A binder for this site on a phage tail assembly chaperone (protein E, or 41 or 14) from Pseudomonadota faces a chemical problem. The mostly helical surface mixes hydrophobic side chains with charged ones, and covering the former risks taking water away from the latter. Every structure and outcome here is a prediction, and none rests on a binding experiment.

Target: MTMTIKLREPVQINGATVGVLHLRRPKVRDLEAIDKVAGETAKTVALIANLAEWTPDQVRELDAADFAAASKAVAEMLGNG

Starting nanobody: DVQLQASGGGSVQAGGSLRLSCVASQNISDYILKGWYRQVPGSQRERVALILSIAPVYAGSVEGRFTISRDNAKNSIYLQMNNLKPEDSAVYYCRAQGSRVYWGQGTQVTVSS

Folding the sequences together gives this model.
């Protein structure tokens, strides 16, 4: 199941304008991959990047409100497990 | 492994406030998700409030009344509970999650009408 977030501020991804962020459900592997990433924000960027199949730099281009919405969606997916 | 110790529970009349604290034995910044859950005897533990970095999520029944926060320097997670209702009575557990999930031992909250 994928969570979908409509972006307030579309982002350029490989030359295309993207207005929607799709996040798959996190697996244990996704959480293990960020264990060694230093910093709460950097961990969050890396996790969202993995779930969206974006690069971390692309995630850093999100509007701050869109990043907060993505973070809340991830929290909801993790908090039910 | 992190150890979590919850405190701040107690008895209060409806409409009152309590502040729960959860102190971690290690840096809570290493755990991407922190939260509070509660349990009434005979029921499953239910989600109350979560925080991922600075982004909070609340159960609908507590939104507008409860505030989750964390202080990474103090390795602490907090739950400010305002306008308490008898249905908020439960044992409250803090939770920290990275690749594994860790629970505190719980603190009792009792709200009398």
């Amino acid at each position: 199941m994928t969570m979908t977030i409509k972006l307030r501020e579309p982002v350029q991804i490989n030359g295309a304008t993207v207005g929607v962020l799709h996040l798959r459900r996190p697996k244990v592997r996704d959480l293990e991959a960020i264990d060694k990433v230093a910093g709460e924000t950097a961990k969050t960027v890396a996790l969202i990047a993995n779930l969206a199949e974006w690069t971390p730099d692309q995630v850093r281009e999100l509007d701050a409100a869109d990043f907060a919405a993505a973070s809340k969606a991830v929290a909801e997916m993790l908090g039910n497990g | 492994d992190v150890q979590l110790q919850a405190s701040g529970g107690g008895s209060v009349q409806a409409g009152g406030s309590l502040r729960l604290s959860c102190v971690a034995s290690q840096n809570i910044s290493d755990y991407i998700l922190k939260g509070w859950y509660r349990q009434v005897p005979g029921s499953q533990r239910e989600r109350v409030a979560l925080i991922l970095s600075i982004a909070p999520v609340y159960a609908g029944s507590v939104e507008g009344r409860f505030t989750i926060s964390r202080d990474n320097a103090k390795n602490s997670i907090y739950l400010q509970m305002n306008n308490l209702k008898p249905e908020d009575s439960a044992v409250y557990y803090c939770r920290a999650q990275g690749s594994r999930v860790y629970w505190g031992q719980g603190t009792q909250v009792t709200v009398s009408s």

Numbering runs sequentially along each chain, without an antibody scheme. Residues belong to the nanobody unless marked as the target's. Each design is compared with the parent sequence, the best so far.

Problem: What do S29N in CDR1 and G98L in CDR3 do together?

Solution: Predicted affinity decreases. Asn29 adds a backbone hydrogen bond to target Glu40, while Asn72 loses its bond to that residue. Leu98 reaches target Ile34, Asp35 and Lys43, which glycine did not, perhaps at the cost of covering charges.

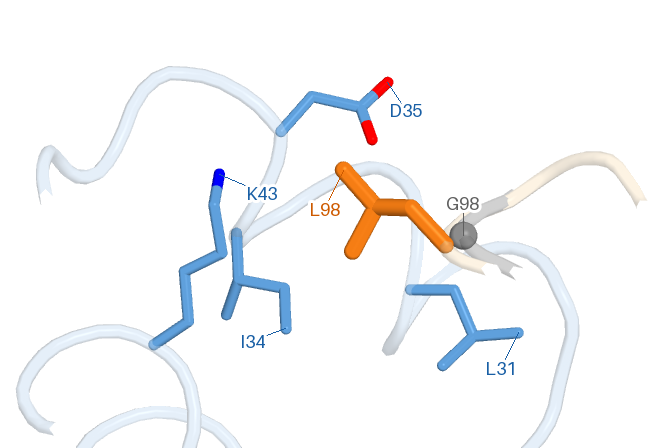
G98L near target Ile34, Asp35 and Lys43, with the old side chain gray, the new one orange and the target blue. Dashes in these pictures mark polar contacts in a single prediction; the text counts only contacts that most of the models share.

Problem: How does D30N in CDR1 fare with L50K in CDR2?

Solution: The design ranks lower. Position 30 still only grazes target Lys43. Lys50 replaces a marginal contact with hydrogen bonds to the backbone of target Ala75, Leu78 and Gly81, but framework Tyr37 loses its bond to target Gly79. The new bonds may not repay the cost of dehydrating lysine.

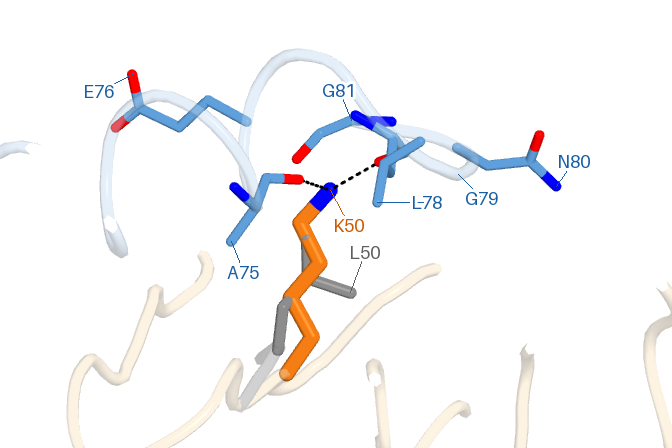
L50K with target Ala75, Leu78, Gly79 and Gly81.

Problem: What happens with L50Y?

Solution: Predicted affinity decreases sharply. Tyrosine rests against target Ala75 and hydrogen-bonds to target Glu76, while Ile32 loses target Ile34. The ring may shift the fit of neighbouring residues.

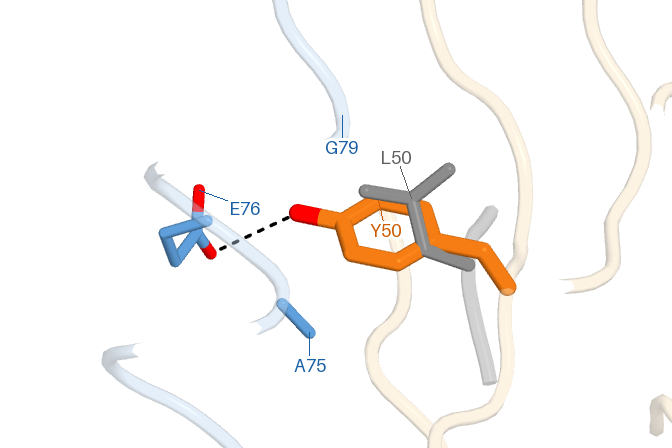
L50Y beside target Ala75 and Glu76.

Problem: What is the effect of D30A?

Solution: The rank is essentially unchanged. Both side chains merely brush target Lys43, suggesting that the carboxylate contributes little.

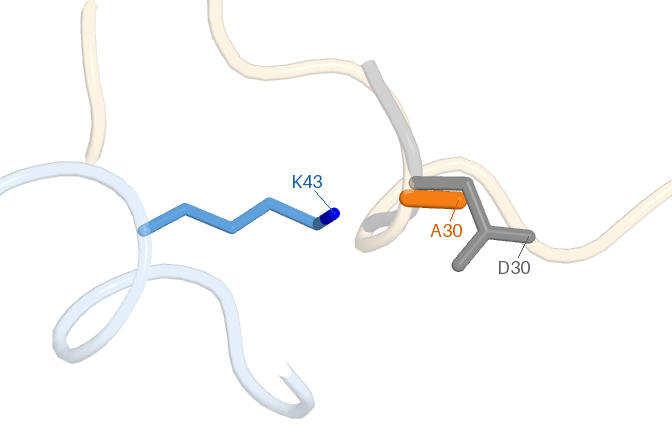
D30A near target Lys43.

Problem: How do I32T in CDR1 and P56K in CDR2 perform?

Solution: The pair ranks lower. Ile32 nestles against target Ile34, Lys43 and Leu47, which the smaller, polar threonine scarcely reaches. Position 56 stays peripheral to target Lys72. Lost hydrophobic contact is a plausible cause, though neither substitution is tested alone.

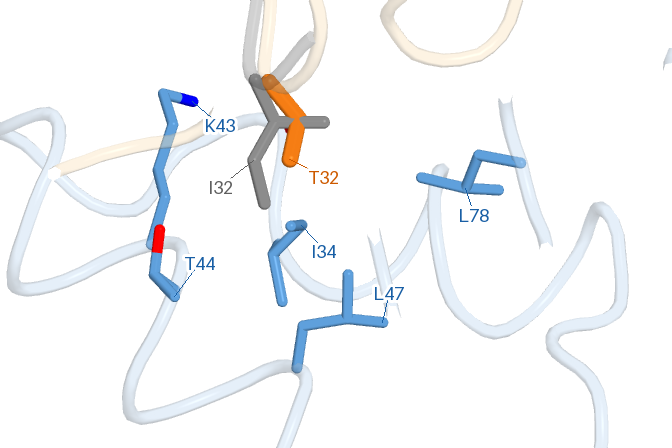
I32T facing target Ile34, Lys43 and Leu47.

Problem: What follows from S29D and L33I in CDR1?

Solution: A large decrease in predicted affinity follows. Asp29 brings a negative charge close to target Glu40, and Ile33 keeps leucine's contact with target Ala75 but loses target Leu78. Repulsion, altered branching or both could be responsible.

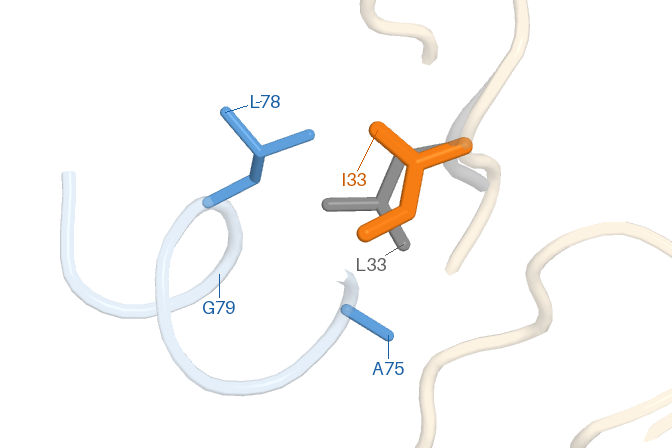
L33I with target Ala75 and Leu78.

Problem: How does L33R combine with L52F in CDR2?

Solution: The design ranks far lower. The original leucines together cover target Thr44, Ser71, Val74, Ala75 and Leu78. A charge and a larger ring may suit that patch poorly, but the modelled pose is too uncertain to assign new contacts.

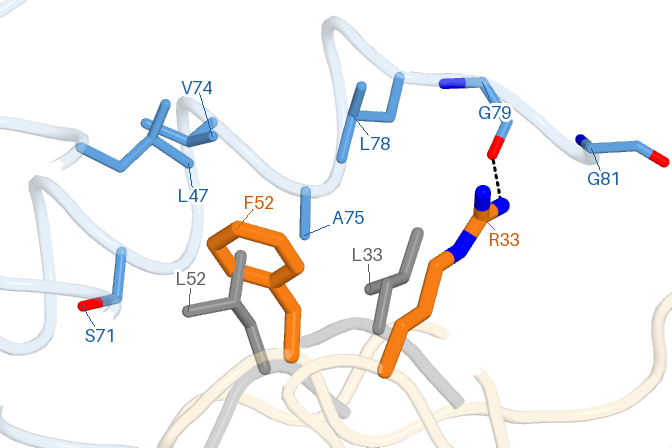
L33R and L52F with target Ser71, Val74, Ala75 and Leu78.

Problem: What does P56L do?

Solution: Predicted affinity increases, and this becomes the parent sequence. Leucine, like proline, only skims target Lys72. Elsewhere, Ser29 settles against target Glu40, Ser53 against target Thr44 and Ile54 against target Ala68. Removing proline may let CDR2 adjust, although the last two contacts also appear in lower-ranked designs.

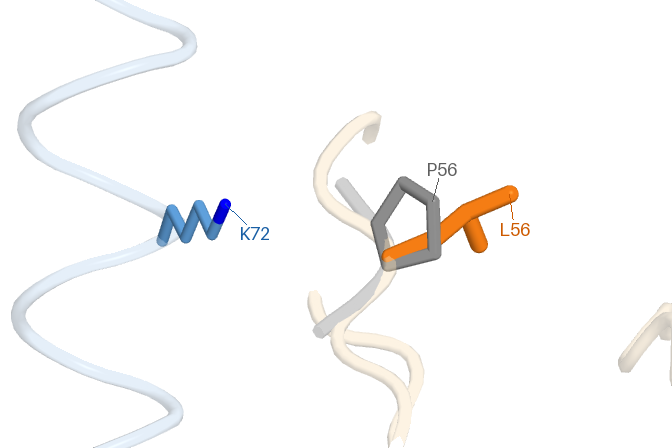
P56L near target Lys72.

Problem: How do D30N and L50Y fare in this parent sequence?

Solution: Predicted affinity decreases steeply. Position 30 remains marginal, while Tyr50 presses on target Ala75 and Gly79. Arg47 gains a salt bridge to target Glu76 as Val57 loses contact with it. The earlier L50Y result points to tyrosine as the likely cause.

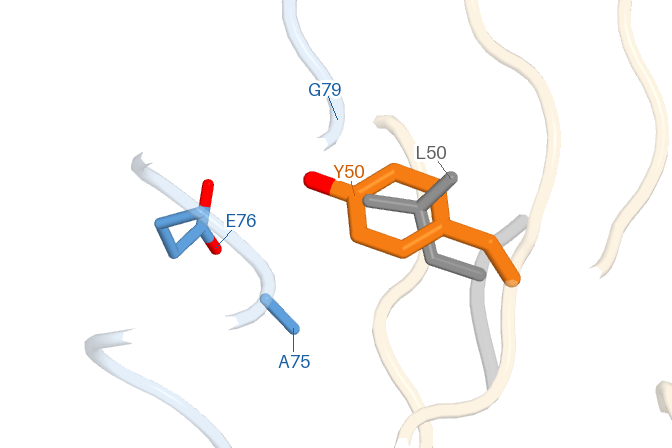
L50Y beside target Ala75 and Gly79.

Problem: What is the effect of L52I?

Solution: It ranks lower. Isoleucine meets the same target residues as leucine: Thr44, Ser71, Val74 and Ala75. New polar bonds form elsewhere, but Ile32 loses target Ile34 and Val57 loses target Glu76. Branching nearer the backbone may change how the nanobody seats.

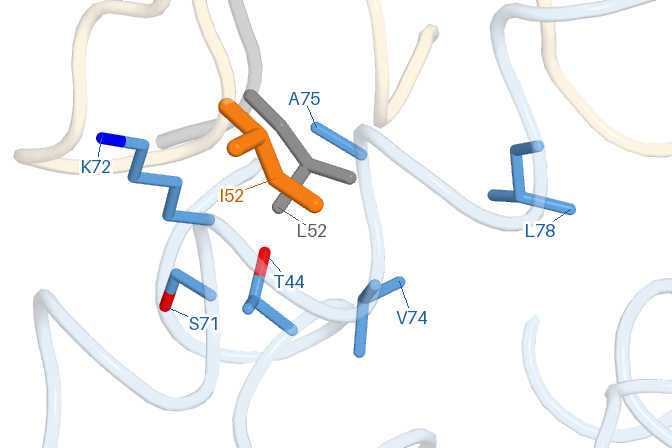
L52I against target Thr44, Ser71, Val74 and Ala75.

Problem: What do Y31F in CDR1 and G98D in CDR3 do together?

Solution: The design ranks higher, and both substitutions enter the parent sequence. Phe31 brushes target Glu40, where tyrosine had no steady contact. Asp98 sits near the like charge of target Asp35, so these local contacts do not explain the gain. A new hydrogen bond from Arg95 to the backbone of target Leu78 may help.

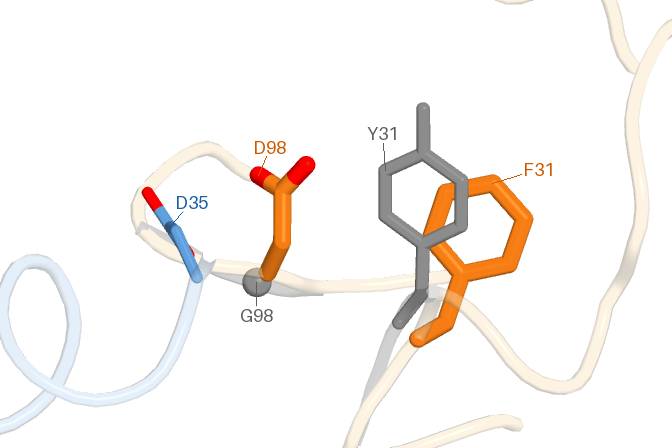
G98D and Y31F, with target Asp35.

Problem: What happens with A55Q in CDR2?

Solution: Predicted affinity decreases. Glutamine keeps alanine's contacts with target Ser71 and Lys72 and adds target Ala68. However, Ile54 loses target Phe67 and Ala68, and Ser53 loses target Thr44, suggesting that the longer side chain displaces its neighbours.

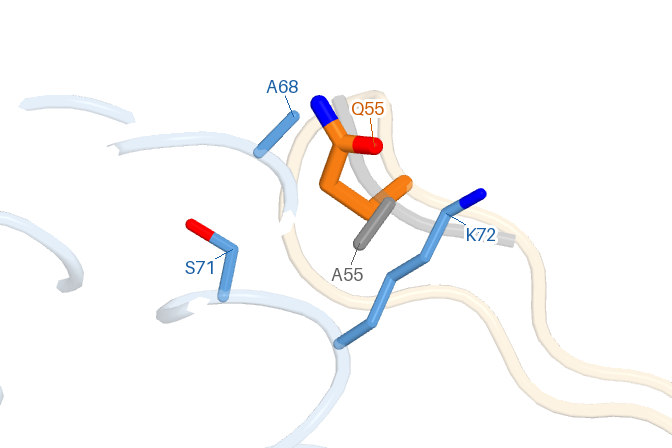
A55Q with target Ala68, Ser71 and Lys72.

Problem: How does S29N perform with L33F?

Solution: The pair ranks much lower. Asn29 loosens serine's contact with target Glu40, and Phe33 retains target Leu78 but loses target Ala75. Tyr37 and Arg95 also lose hydrogen bonds to the target backbone, possibly because the ring pushes that segment away.

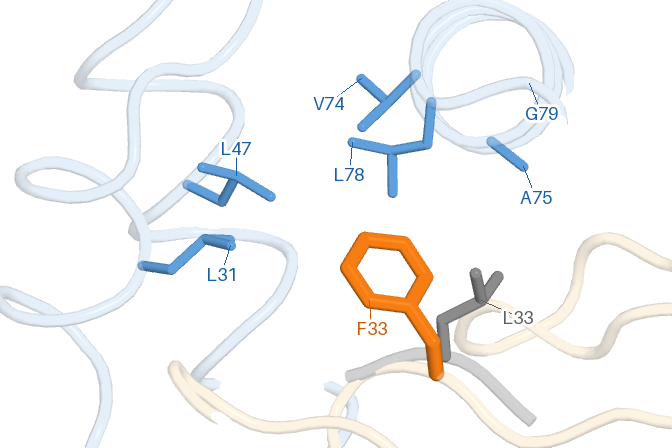
L33F near target Ala75, Leu78 and Gly79.

Problem: And how does S29N perform with L50V?

Solution: Predicted affinity decreases. Asn29 keeps contact with target Glu40 and adds a backbone hydrogen bond to it. Leu50 lies against target Ala75 in this parent sequence, but the shorter valine hardly reaches it, and Arg95 loses its bond to target Leu78. These losses may outweigh the gain.

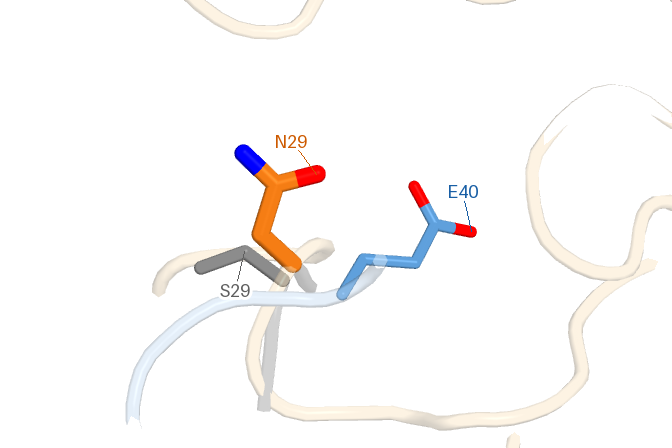
S29N beside target Glu40.

Problem: What does I28L in CDR1 do?

Solution: Predicted affinity stays about level. Isoleucine only grazes target Glu40 and leucine makes no lasting contact, so little seems to be at stake.

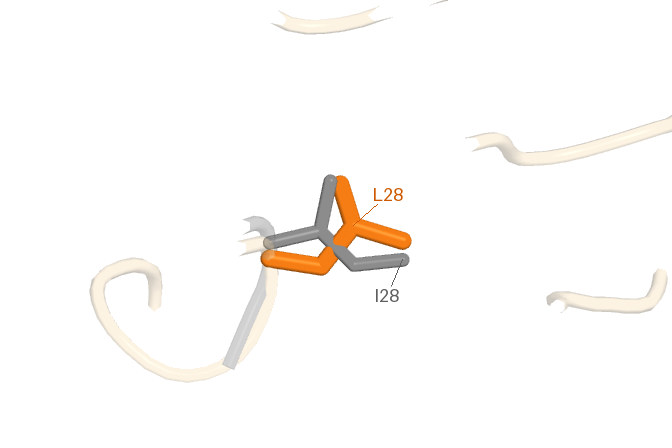
I28L, with no target residue close enough to draw.

Problem: What follows from S53G and I54P in CDR2?

Solution: Predicted affinity increases, and the parent sequence takes both substitutions. Gly53 largely gives up serine's contact with target Thr44, while Pro54 keeps target Phe67 and Ala68 and adds target Ser71. Flexible glycine beside rigid proline may favor a turn that fits this helix.

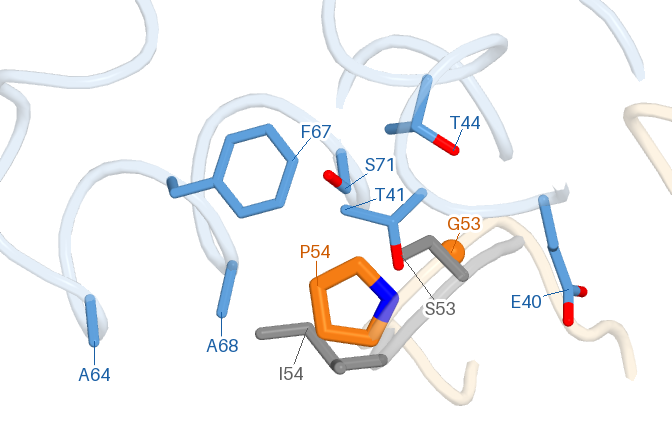
S53G and I54P with target Thr44, Phe67, Ala68 and Ser71.

Problem: How do I51Y in CDR2 and R95T in CDR3 fare?

Solution: The design ranks lower. Tyr51 hydrogen-bonds to target Glu40, where isoleucine had no steady contact. Thr95 only brushes target Asn80, giving up arginine's bonds to the backbone of target Leu78 and Gly79. That loss is a plausible cause, though Leu50 also loses target Ala75.

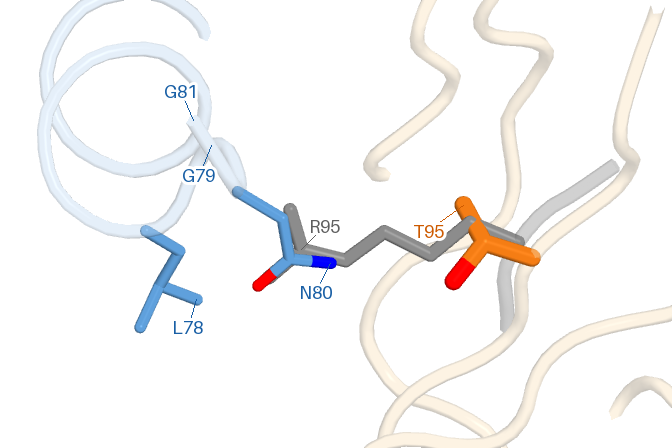
R95T near target Leu78, Gly79 and Asn80.

The best design carries Y31F, S53G, I54P, P56L and G98D. It ranks far higher than the starting nanobody, and its interface is predicted with confidence.

Final sequence: DVQLQASGGGSVQAGGSLRLSCVASQNISDFILKGWYRQVPGSQRERVALILGPALVYAGSVEGRFTISRDNAKNSIYLQMNNLKPEDSAVYYCRAQDSRVYWGQGTQVTVSS

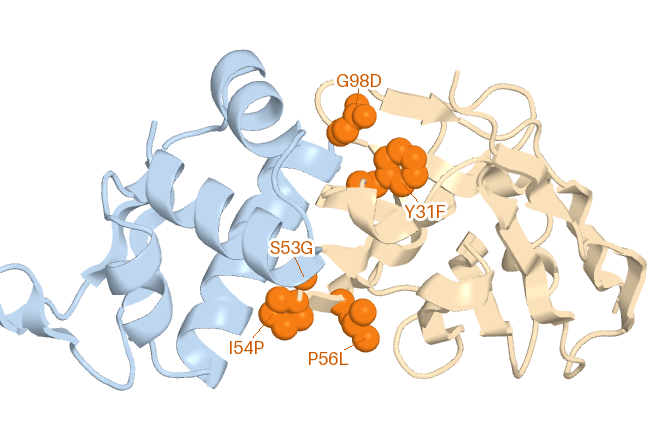
The final complex, with the target pale blue, the nanobody pale orange and the changed side chains as orange spheres.

For this target, the predictions favor an aliphatic core: Ile32 against target Ile34 and Leu47, and leucines at 33, 50 and 52 across target Val74, Ala75 and Leu78. In CDR2 they favor the Gly53 and Pro54 pair, with proline against target Phe67, followed by a small Ala55 and Leu56 in place of proline.

Polar contacts surround this core in the final model. Lys34 and Arg70 form salt bridges with target Glu40, Tyr37 and Arg95 hydrogen-bond to the target backbone around Gly79, and Ser99 bonds to target Asp35. Of these positions, only 95 is varied. Phe31 and Asp98 are supported only as a pair, while positions 28 and 30 tolerate leucine and alanine respectively.

The predictions argue against rings, charges or altered branching in the core and, less firmly, against an acid at position 29 beside target Glu40. Extra hydrogen bonds often accompany a lower rank here, so a new contact is best judged alongside whatever it displaces.